# A designed minibinder for a Bradyrhizobium PepSY-domain protein: residue-by-residue review

The target was a PepSY domain-containing protein from Bradyrhizobium, possibly only one domain of the full protein. PepSY domains are small modules found in many bacterial proteins. Every structure and every outcome described here was computed; nothing was measured in an assay, so whether any of these designs binds is unknown.

Target sequence: MRRELDSFRAAQVTLSRAMAIAESLHAGSTTADVSFDGAAATPVYRVKTVQEDRVWRHTIDAATGAVMESEAASPLMTLDAEDRSNLIVLKTLRHRLSDAVRVAERTTSGKAISGGLTRERGRLNFVIVVLSGADLKQVILEPPGARRR

The binder was a 92-residue minibinder, starting from this design.

Starting sequence: ERVRVKAIPGSMKVEVKREEVDGFVVKLEVTIDAEGVIRRLERAAEEDEESEEVRRNLEIFARYFLRNHGRLLSPRDRRRLRRLLRRLRRRR

Folding the sequences together gives this model.
Amino acid sequence: MRRELDSFRAAQVTLSRAMAIAESLHAGSTTADVSFDGAAATPVYRVKTVQEDRVWRHTIDAATGAVMESEAASPLMTLDAEDRSNLIVLKTLRHRLSDAVRVAERTTSGKAISGGLTRERGRLNFVIVVLSGADLKQVILEPPGARRR
Amino acid sequence: ERVRVKAIPGSMKVEVKREEVDGFVVKLEVTIDAEGVIRRLERAAEEDEESEEVRRNLEIFARYFLRNHGRLLSPRDRRRLRRLLRRLRRRR
């Protein structure tokens, strides 16, 4: 545990930058899930992006920002119903997961280590985990705007 | 509005916030020690029968921690966390 957290503290690429790199690979895509993986031989970010009805998965070097691997797109319909519903709503929002990461880091004074989606009472929320000193903090943020069933 | 912190040894701090920041409503912030995650989650889940919001957010945290940071845990502790997650889902 401590070793992977120390690896994260040393990473020169932030979660936000990893998301930006991944999103640039496909114009109009947005990030649905991102996490730091310090257990690999080289620390990486694993980023899931969505565009239209396709889901992409990218592996980005946490030290350099190099795109190490990108999996072929998966159709949205191959996901379970909850994941599919969350991605549909995500695409309608003006606010992105990257915006939520920025807010979570500011409110906790820490570095975001992962981010993703959750649903509560029909509303899509962002869930960000931040490392602040020795503490892991989870922040749940509700974006403004459109609701879709 | 405030949700009180659960008063058990090793418990985590839970704050309910209704603040608007850059268009987002910050709904909940859960703080736990990175070194003692499993122990604290187990205690918090077992002692809270009246806090539906706390239980729901513990489930969200546990699911996300297991998915994204489960490698920080031993195989045994990962199994404990998965069992805890199933229990939290059934108590809704």
């Amino acid at each position: 545990m401590r070793r992977e957290l120390d690896s994260f503290r040393a990473a020169q690429v932030t979660l936000s930058r990893a998301m930006a790199i991944a999103e640039s690979l496909h114009a109009g895509s947005t990030t649905a899930d991102v996490s730091f993986d310090g257990a690999a031989a080289t620390p990486v970010y694993r980023v899931k992006t969505v565009q239209e009805d396709r889901v992409w998965r990218h592996t980005i070097d946490a030290a350099t920002g190099a795109v190490m691997e990108s999996e072929a797109a998966s159709p949205l319909m191959t996901l379970d119903a909850e994941d599919r519903s969350n991605l549909i709503v995500l695409k309608t929002l003006r606010h992105r997961l990257s915006d939520a990461v920025r807010v979570a880091e500011r409110t906790t004074s820490g570095k975001a280590i992962s981010g993703g989606l959750t649903r509560e009472r029909g509303r899509l929320n962002f869930v960000i985990v931040v490392l602040s000193g020795a503490d892991l903090k989870q922040v749940i943020l509700e974006p403004p705007g459109a609701r879709r069933r | 509005e405030r949700v009180r912190v659960k008063a058990i040894p090793g418990s985590m701090k839970v704050e309910v916030k209704r603040e608007e920041v850059d268009g987002f409503v910050v709904k909940l912030e859960v703080t736990i020690d990175a070194e003692g995650v499993i122990r604290r989650l187990e205690r918090a889940a077992e002692e809270d029968e009246e806090s539906e919001e706390v239980r729901r957010n513990l489930e969200i945290f546990a699911r996300y921690f297991l998915r994204n940071h489960g490698r920080l845990l031993s195989p045994r502790d990962r199994r404990r966390l998965r069992r805890l997650l199933r229990r939290l889902r059934r108590r809704r």

The site on the target combined a strand edge, D135 to E142, with a neighboring strand around I113 to R121, a helix face around D99 to T107, and the N-terminal residues M1 to L5. Nonpolar residues (V103, F126, L136, I140, L141) alternated with charged ones (R2, D33, D37, R106, R121, K137, E142).

In the starting model, the binder's third strand, roughly residues 25 to 33, paired with the target's 135 to 142 edge. The loop before it, with D22 and F24, reached the target's helix, and the binder's second helix, residues 52 to 72, lay across the rest. Each variant below was compared with the parent, meaning the best design so far, and replaced it only if it ranked better.

## 1. F24->V/V25->Y

In the parent, the binder's F24 sat in the loop before the strand, against the target's H95, D99, A100, V103, F126, L141 and P143. Its neighbor V25 opened the strand with a backbone-to-backbone hydrogen bond to the target's E142.

The variant was predicted to impair binding, and the parent stayed. The model gave no reliable placement for either new residue. One plausible reason is that valine was too small to fill the space phenylalanine had occupied, though V25->Y may have contributed.

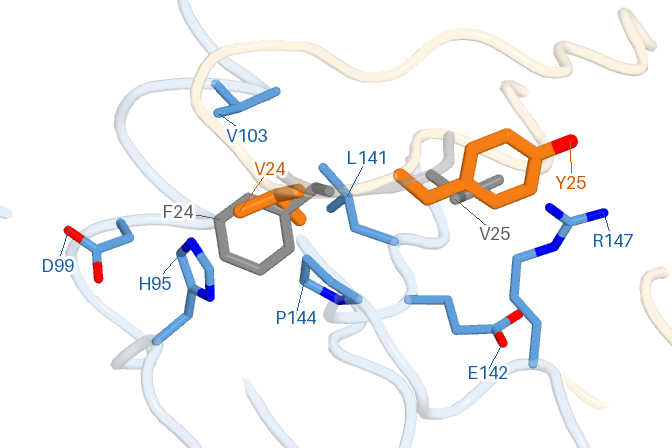
F24->V/V25->Y, with the old side chains in gray, the new ones in orange and target residues including H95, V103, L141 and E142 in blue. In every panel, a dashed line is a polar contact in that particular model; the description keeps to bonds found in a majority of the models.

## 2. F24->N/E29->D

F24 again started from its nonpolar surroundings on the target. E29, in the middle of the binder's strand, lay only loosely near the target's T108, K137, Q138 and V139.

Predicted affinity fell sharply, so the parent was kept. With no dependable model of the complex, the new contacts could not be read. Asparagine is polar, which probably suited the neighborhood of V103, F126 and L141 poorly; the part played by E29->D remained unknown.

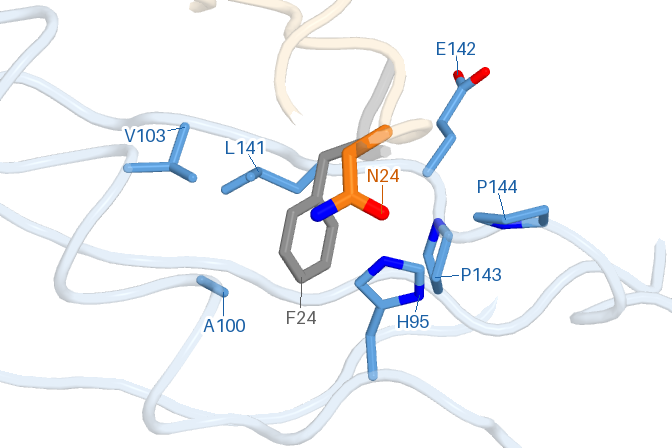
F24->N beside the target's H95, A100, V103, L141, E142, P143 and P144.

## 3. L28->D/I32->A

Both residues sat in the binder's strand. L28 shared a backbone hydrogen bond with the target's I140 and also touched its side chain; I32 made a backbone hydrogen bond with the target's L136.

This variant was predicted to improve binding and became the parent. D28 and A32 kept the same backbone bonds, and D28 still touched I140. Nearby, the binder's V26, K27 and Y64 gained contacts with the target's L141, I140 and T118. The backbone pairing apparently tolerated the new side chains, but the contacts did not clearly explain the gain.

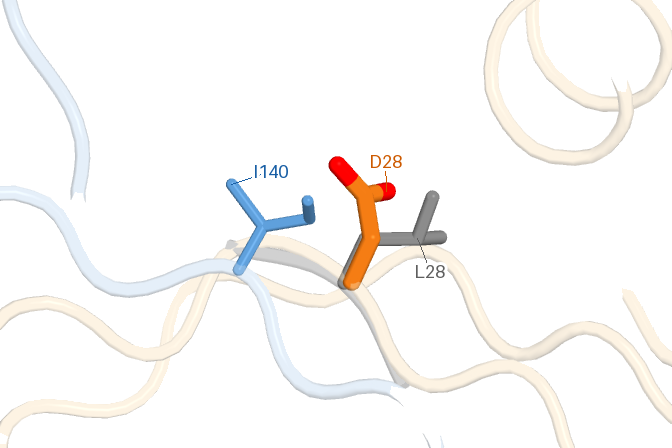
L28->D next to the target's I140.

## 4. V25->G/V26->S

V25 held its backbone bond to the target's E142, while V26 rested its side chain against the target's L141.

The complex was predicted to be stabilized, and this variant was the new parent. G25 kept the backbone bond. S26 gave up L141 but formed both a backbone bond and a further hydrogen bond with E142. The binder's F24 now also touched E142, whereas K27 lost its salt bridge with the target's E120 and leaned on V139 and L141 instead. A small polar serine plausibly suited charged E142 better than valine did, although the effect of V25->G was not separated.

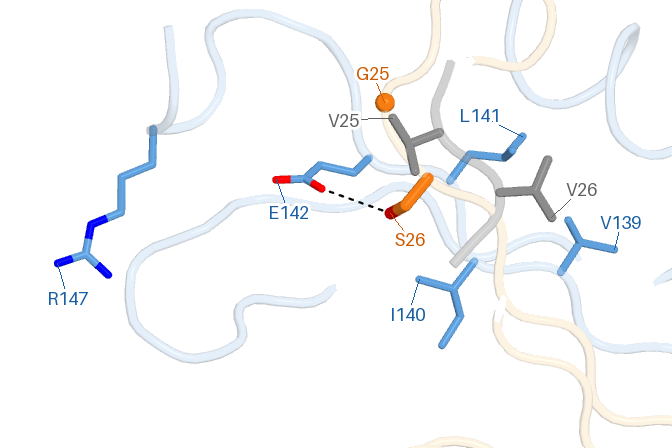
V25->G/V26->S near the target's V139, I140, L141, E142 and R147.

## 5. F24->W/N57->R

F24 still filled its place among the target's helix and strand residues, now including E142. N57, on the binder's second helix, lay at the margin near the target's Q138 and I140.

The variant was predicted to impair binding severely, and the parent was retained. Yet W24 kept every contact of F24 and added the target's P144, while R57 sat near E120 and Q138. The binder's D22 lost its contact with V103 and Y64 lost V129. These small shifts did not account for so large a drop.

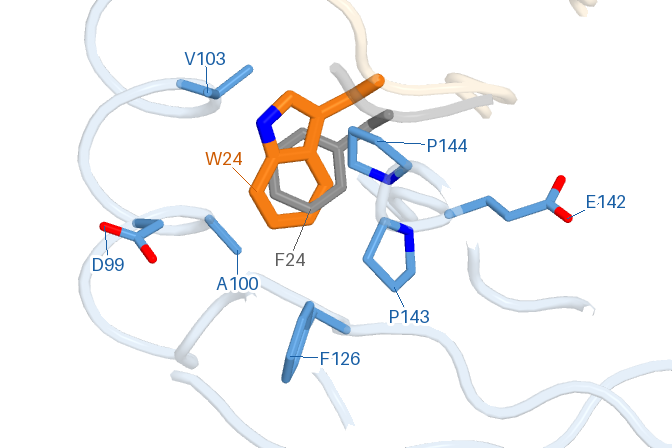
F24->W among the target's D99, A100, V103, F126, E142, P143 and P144.

## 6. G23->S/I60->Y

G23, in the binder's loop, was only near the target's H95 and P144. I60, on the second helix, pressed against the target's I140.

A large loss of predicted affinity followed, leaving the parent unchanged. No trustworthy position emerged for S23 or Y60. Tyrosine is bulkier and more polar than isoleucine, which may have disturbed the contact with I140, but G23->S could equally have mattered.

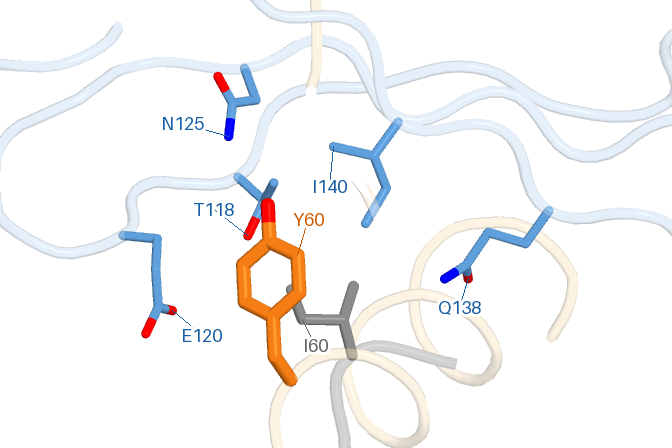
I60->Y laid onto the earlier design's pose, with the target's T118, E120, N125, Q138 and I140.

## 7. N57->R/N68->R

Both asparagines were on the binder's second helix. N57 sat near the target's Q138 and I140, and N68 made a hydrogen bond to the target's S114.

The complex was predicted to be strongly destabilized, and the parent carried on. The model was too uncertain to show where either arginine went. Two larger, charged side chains in place of small neutral ones may have crowded the interface, but the shares of the two substitutions could not be told apart.

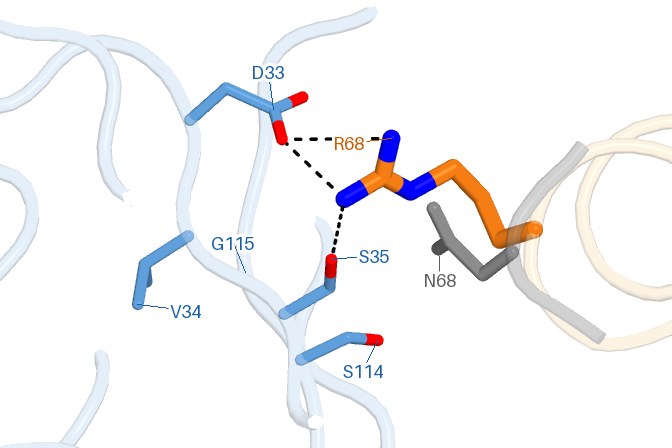
N68->R near the target's D33, V34, S35, S114 and G115.

## 8. V30->T/R63->K

V30 paired through its backbone with the target's Q138. R63, on the helix, made a hydrogen bond to the target's T118.

Predicted affinity dropped a long way, so this variant was set aside. T30 preserved the backbone bond, but the binder shifted as a whole, and K63 formed a salt bridge with the target's E82 rather than bonding to T118. Lysine and arginine share a charge but differ in shape and hydrogen-bonding capacity, a possible cause; V30->T could not be excluded.

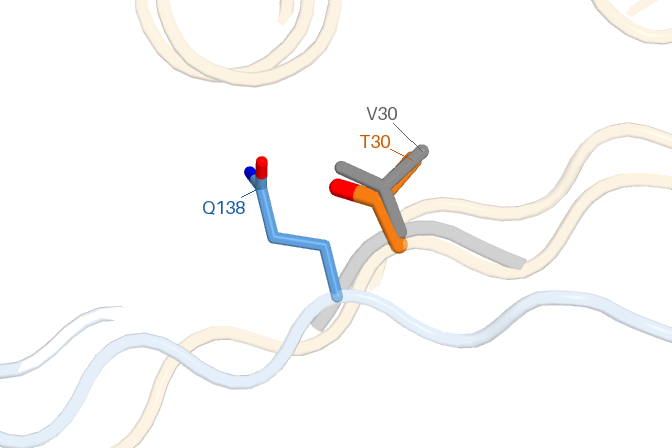
V30->T beside the target's Q138.

## 9. R56->Y/L72->W

R56, on the binder's second helix, touched the target's E120 but also lay close to two like charges, R121 and R123. L72, near the end of that helix, touched the target's E4 and A39.

The variant was predicted to improve binding and was carried forward as the parent. Y56 made a side-chain hydrogen bond to the backbone of the target's R119 and touched E120 and I140. W72 reached the target's M1, E4, L5, F36 and I113, with a backbone bond to M1. The broader aromatic surfaces likely helped, without showing which substitution contributed more.

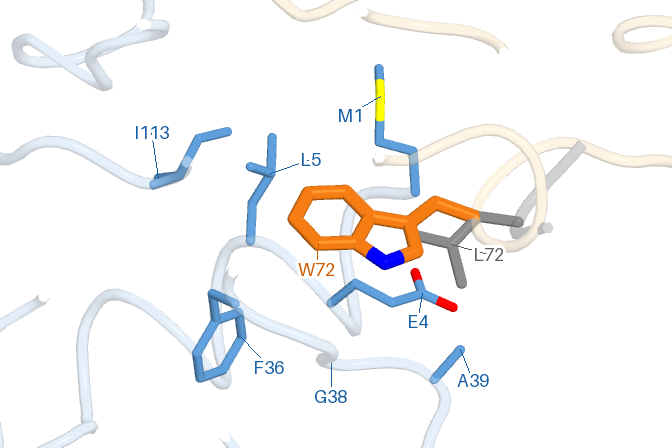
L72->W surrounded by the target's M1, E4, L5, F36, G38, A39 and I113.

## 10. K27->V/W72->M

K27, in the binder's strand, lay along the target's T107, V139 and L141. W72 covered the target's M1, E4, L5, F36 and I113.

Binding was predicted to be much weaker, and the parent held its place. V27 kept only L141, and M72 kept only M1 and E4, losing the backbone bond to M1. The smaller side chains covered less of the target, which probably contributed at one position or both.

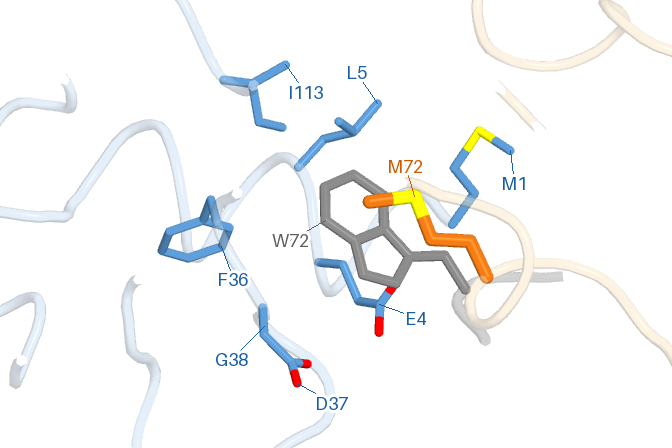
W72->M with the target's M1, E4, L5, F36, D37, G38 and I113.

## 11. E35->K/N68->P

E35, just past the binder's strand, formed a salt bridge with the target's R2. N68 rested against the target's S114 from within the second helix.

The variant was predicted to destabilize the complex greatly and did not replace the parent. Its model was not dependable enough to describe new contacts. K35 would have put a positive charge where one already stood on R2, a likely penalty, although proline inside a helix was an equally serious suspect.

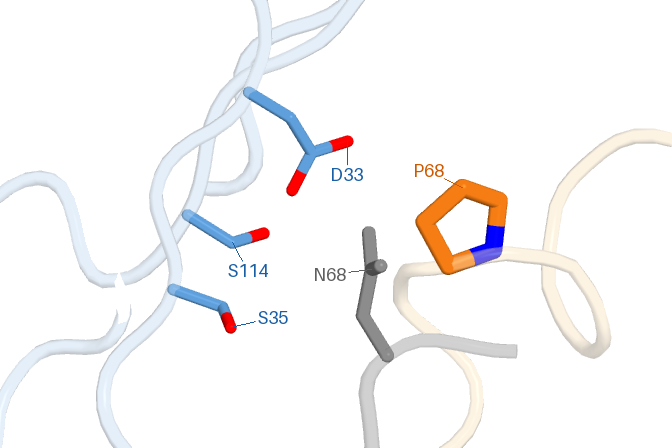
N68->P near the target's D33, S35 and S114.

## 12. F24->W/E29->V

F24 occupied its usual place against the target's helix and strand. E29 now made a salt bridge with the target's K137.

Predicted affinity again fell heavily, and the parent remained. W24 kept the old contacts and added P144, but V29 was left near Q138 alone. The binder's S26 lost both of its hydrogen bonds to E142, while R18 and K27 formed salt bridges with the target's E142 and E120. Valine carries no charge to pair with K137, which may explain part of the loss.

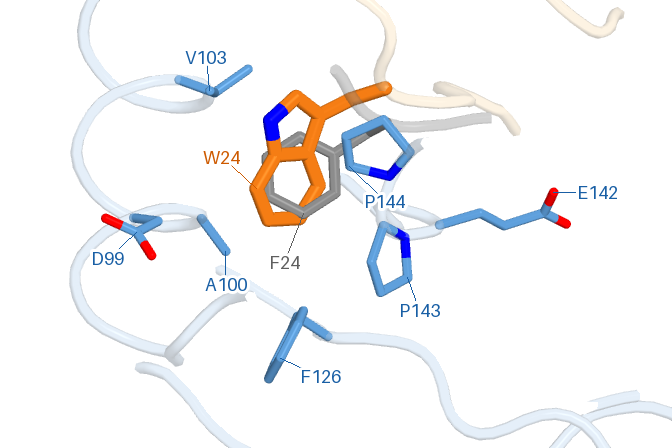
F24->W with the target's D99, A100, V103, F126, E142, P143 and P144.

## 13. D22->K/Y56->N

D22, in the binder's loop, touched the target's V103 and formed a salt bridge with R106. Y56 bonded to the backbone of the target's R119 and lay against E120 and I140.

The outcome was a severe predicted loss of binding, with no change of parent. Neither K22 nor N56 could be placed with confidence. Lysine would have set like charge against R106, a probable source of trouble, but the loss of tyrosine's aromatic ring may have counted too.

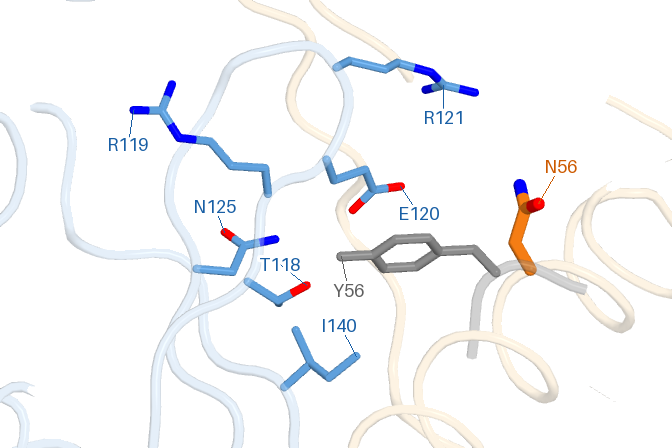
Y56->N laid onto the earlier design's pose, with the target's T118, R119, E120, R121, N125 and I140.

## 14. F24->W/A34->L

F24 was in contact with the target's helix and strand as before. A34, at the end of the binder's strand, made a backbone bond with the target's A134 and touched L136.

This variant was predicted to bind far less well, so the parent stood. W24 kept its surroundings and added P144. L34 gained contact with the target's L5 and A134 but lost the backbone bond, and the binder's Y64 lost L117 and T118. The larger side chain at 34 may have pushed the strand end out of register with A134; tryptophan's effect was not isolated.

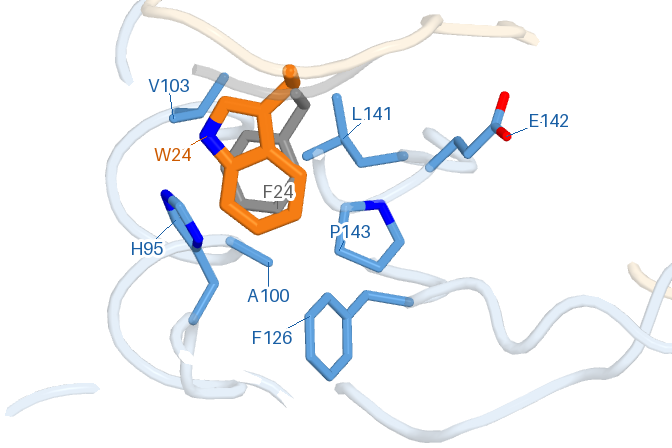
F24->W near the target's H95, A100, V103, F126, L141, E142 and P143.

## 15. F24->D/T31->I

F24 faced the same largely nonpolar group on the target. T31, in the binder's strand, touched the target's D135 and K137.

The complex was predicted to be badly destabilized, and the parent was unchanged. The new arrangement could not be modelled reliably. A negative charge beside V103, F126 and L141 was a plausible cause, with T31->I, a nonpolar residue between two charged ones, possibly adding to it.

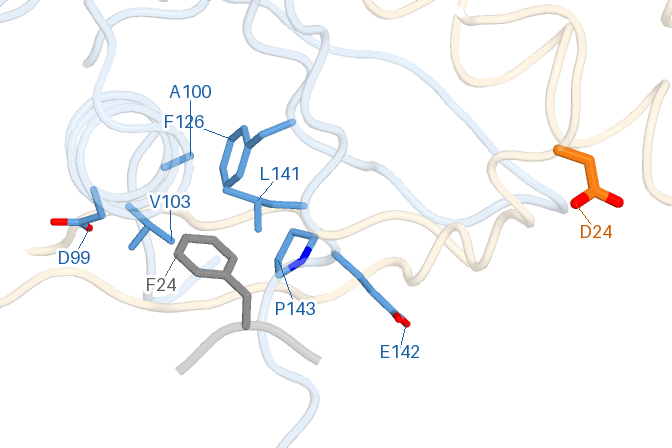
F24->D laid onto the earlier design's pose, with the target's D99, A100, V103, F126, L141, E142 and P143.

## 16. A34->M/R67->Q

A34 held its backbone bond to the target's A134 and its contact with L136. R67, on the helix, formed a salt bridge with the target's D33.

Predicted affinity declined steeply, and the variant was dropped. M34 lost both contacts and ended up merely near M1, while Q67 stayed close to the target's D33 without a salt bridge. The binder's R63 also lost its bond to T118. Neutral glutamine could not replace arginine's charge, a likely factor alongside the change at 34.

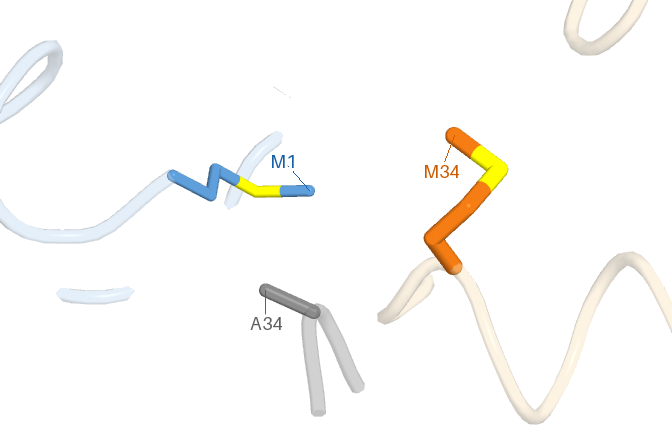
A34->M beside the target's M1, with the old binder laid onto the new pose.

## 17. E29->K/E35->I

Both glutamates formed salt bridges with the target: E29 with K137 and E35 with R2.

The variant was predicted to impair binding greatly, so the parent was kept. No convincing model of the new contacts was obtained. Both substitutions removed a negative charge facing a positive one, and K29 added repulsion with K137, which together offered a reasonable explanation without dividing the blame.

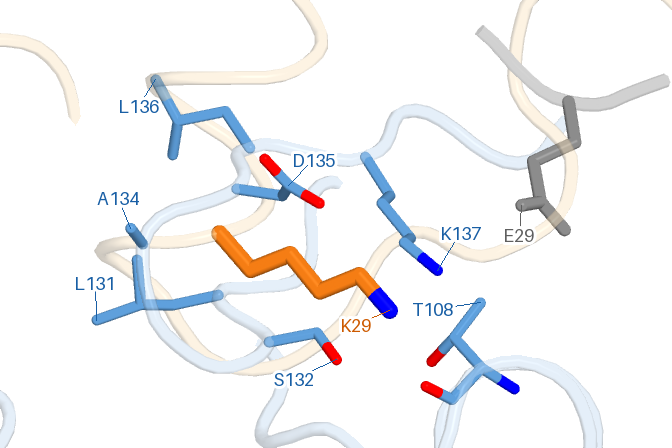
E29->K laid onto the earlier design's pose, with target residues including T108, D135, L136 and K137.

## 18. E52->Q/L73->T

E52, near the start of the binder's second helix, formed a salt bridge with the target's R121. L73, just past its end, was only loosely near M1.

Predicted affinity fell by a wide margin, and the parent was not replaced. The model left both new residues without a reliable position. Glutamine is neutral and could not have kept the salt bridge with R121, a likely contributor, though L73->T was never tested alone.

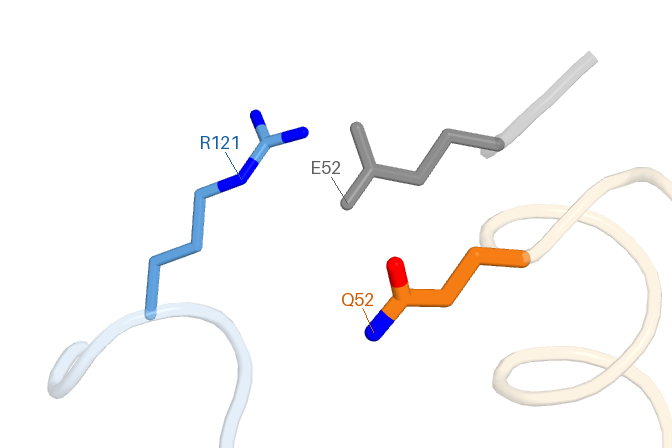
E52->Q laid onto the earlier design's pose, with the target's R121.

## The best design

The best design was the variant from trial 9, carrying L28->D, I32->A, V25->G, V26->S, R56->Y and L72->W. It was predicted to bind far better than the starting design.

Final sequence: ERVRVKAIPGSMKVEVKREEVDGFGSKDEVTADAEGVIRRLERAAEEDEESEEVRYNLEIFARYFLRNHGRWLSPRDRRRLRRLLRRLRRRR

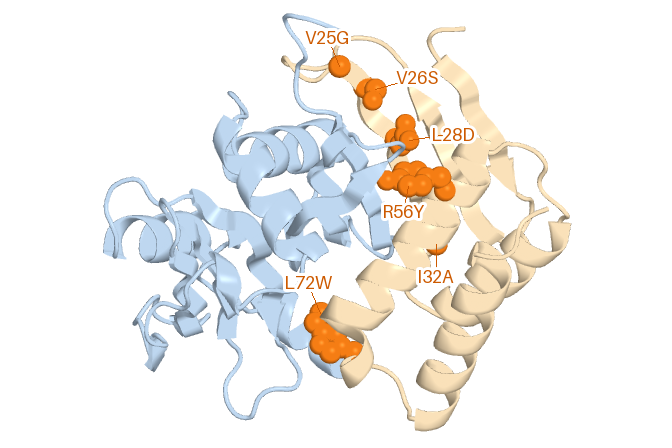
The whole final complex, with the target in pale blue, the binder in pale orange and the side chains that differ from the start as orange spheres.

## What this target wanted from a binder

The predictions favored a strand paired along the target's 135 to 142 edge. There, backbone bonds mattered more visibly than large side chains: aspartate at 28, alanine at 32, glycine at 25 and serine at 26 all belonged to improved variants, with serine adding a bond to E142. At 34, small alanine was favored, since both leucine and methionine lost the backbone bond to A134.

Position 24 favored phenylalanine against V103, F126 and L141. Valine, asparagine and aspartate all appeared in weaker predicted variants. So did tryptophan, despite keeping the contacts, but always with a second substitution, so its own effect stayed uncertain.

On the helix, the predictions favored aromatic residues at 56 and 72: tyrosine near R119, E120 and I140, and tryptophan over M1, L5, F36 and I113. Isoleucine at 60 and the asparagines at 57 and 68 were also best left alone, on paired evidence only.

Charge was best matched to the target: negative at 22, 29, 35 and 52, facing R106, K137, R2 and R121, and positive at 67, facing the target's D33. Neutral or reversed charges at these positions appeared only in variants with large predicted losses. Because each was tested alongside another change, these remained well-supported cautions rather than isolated effects.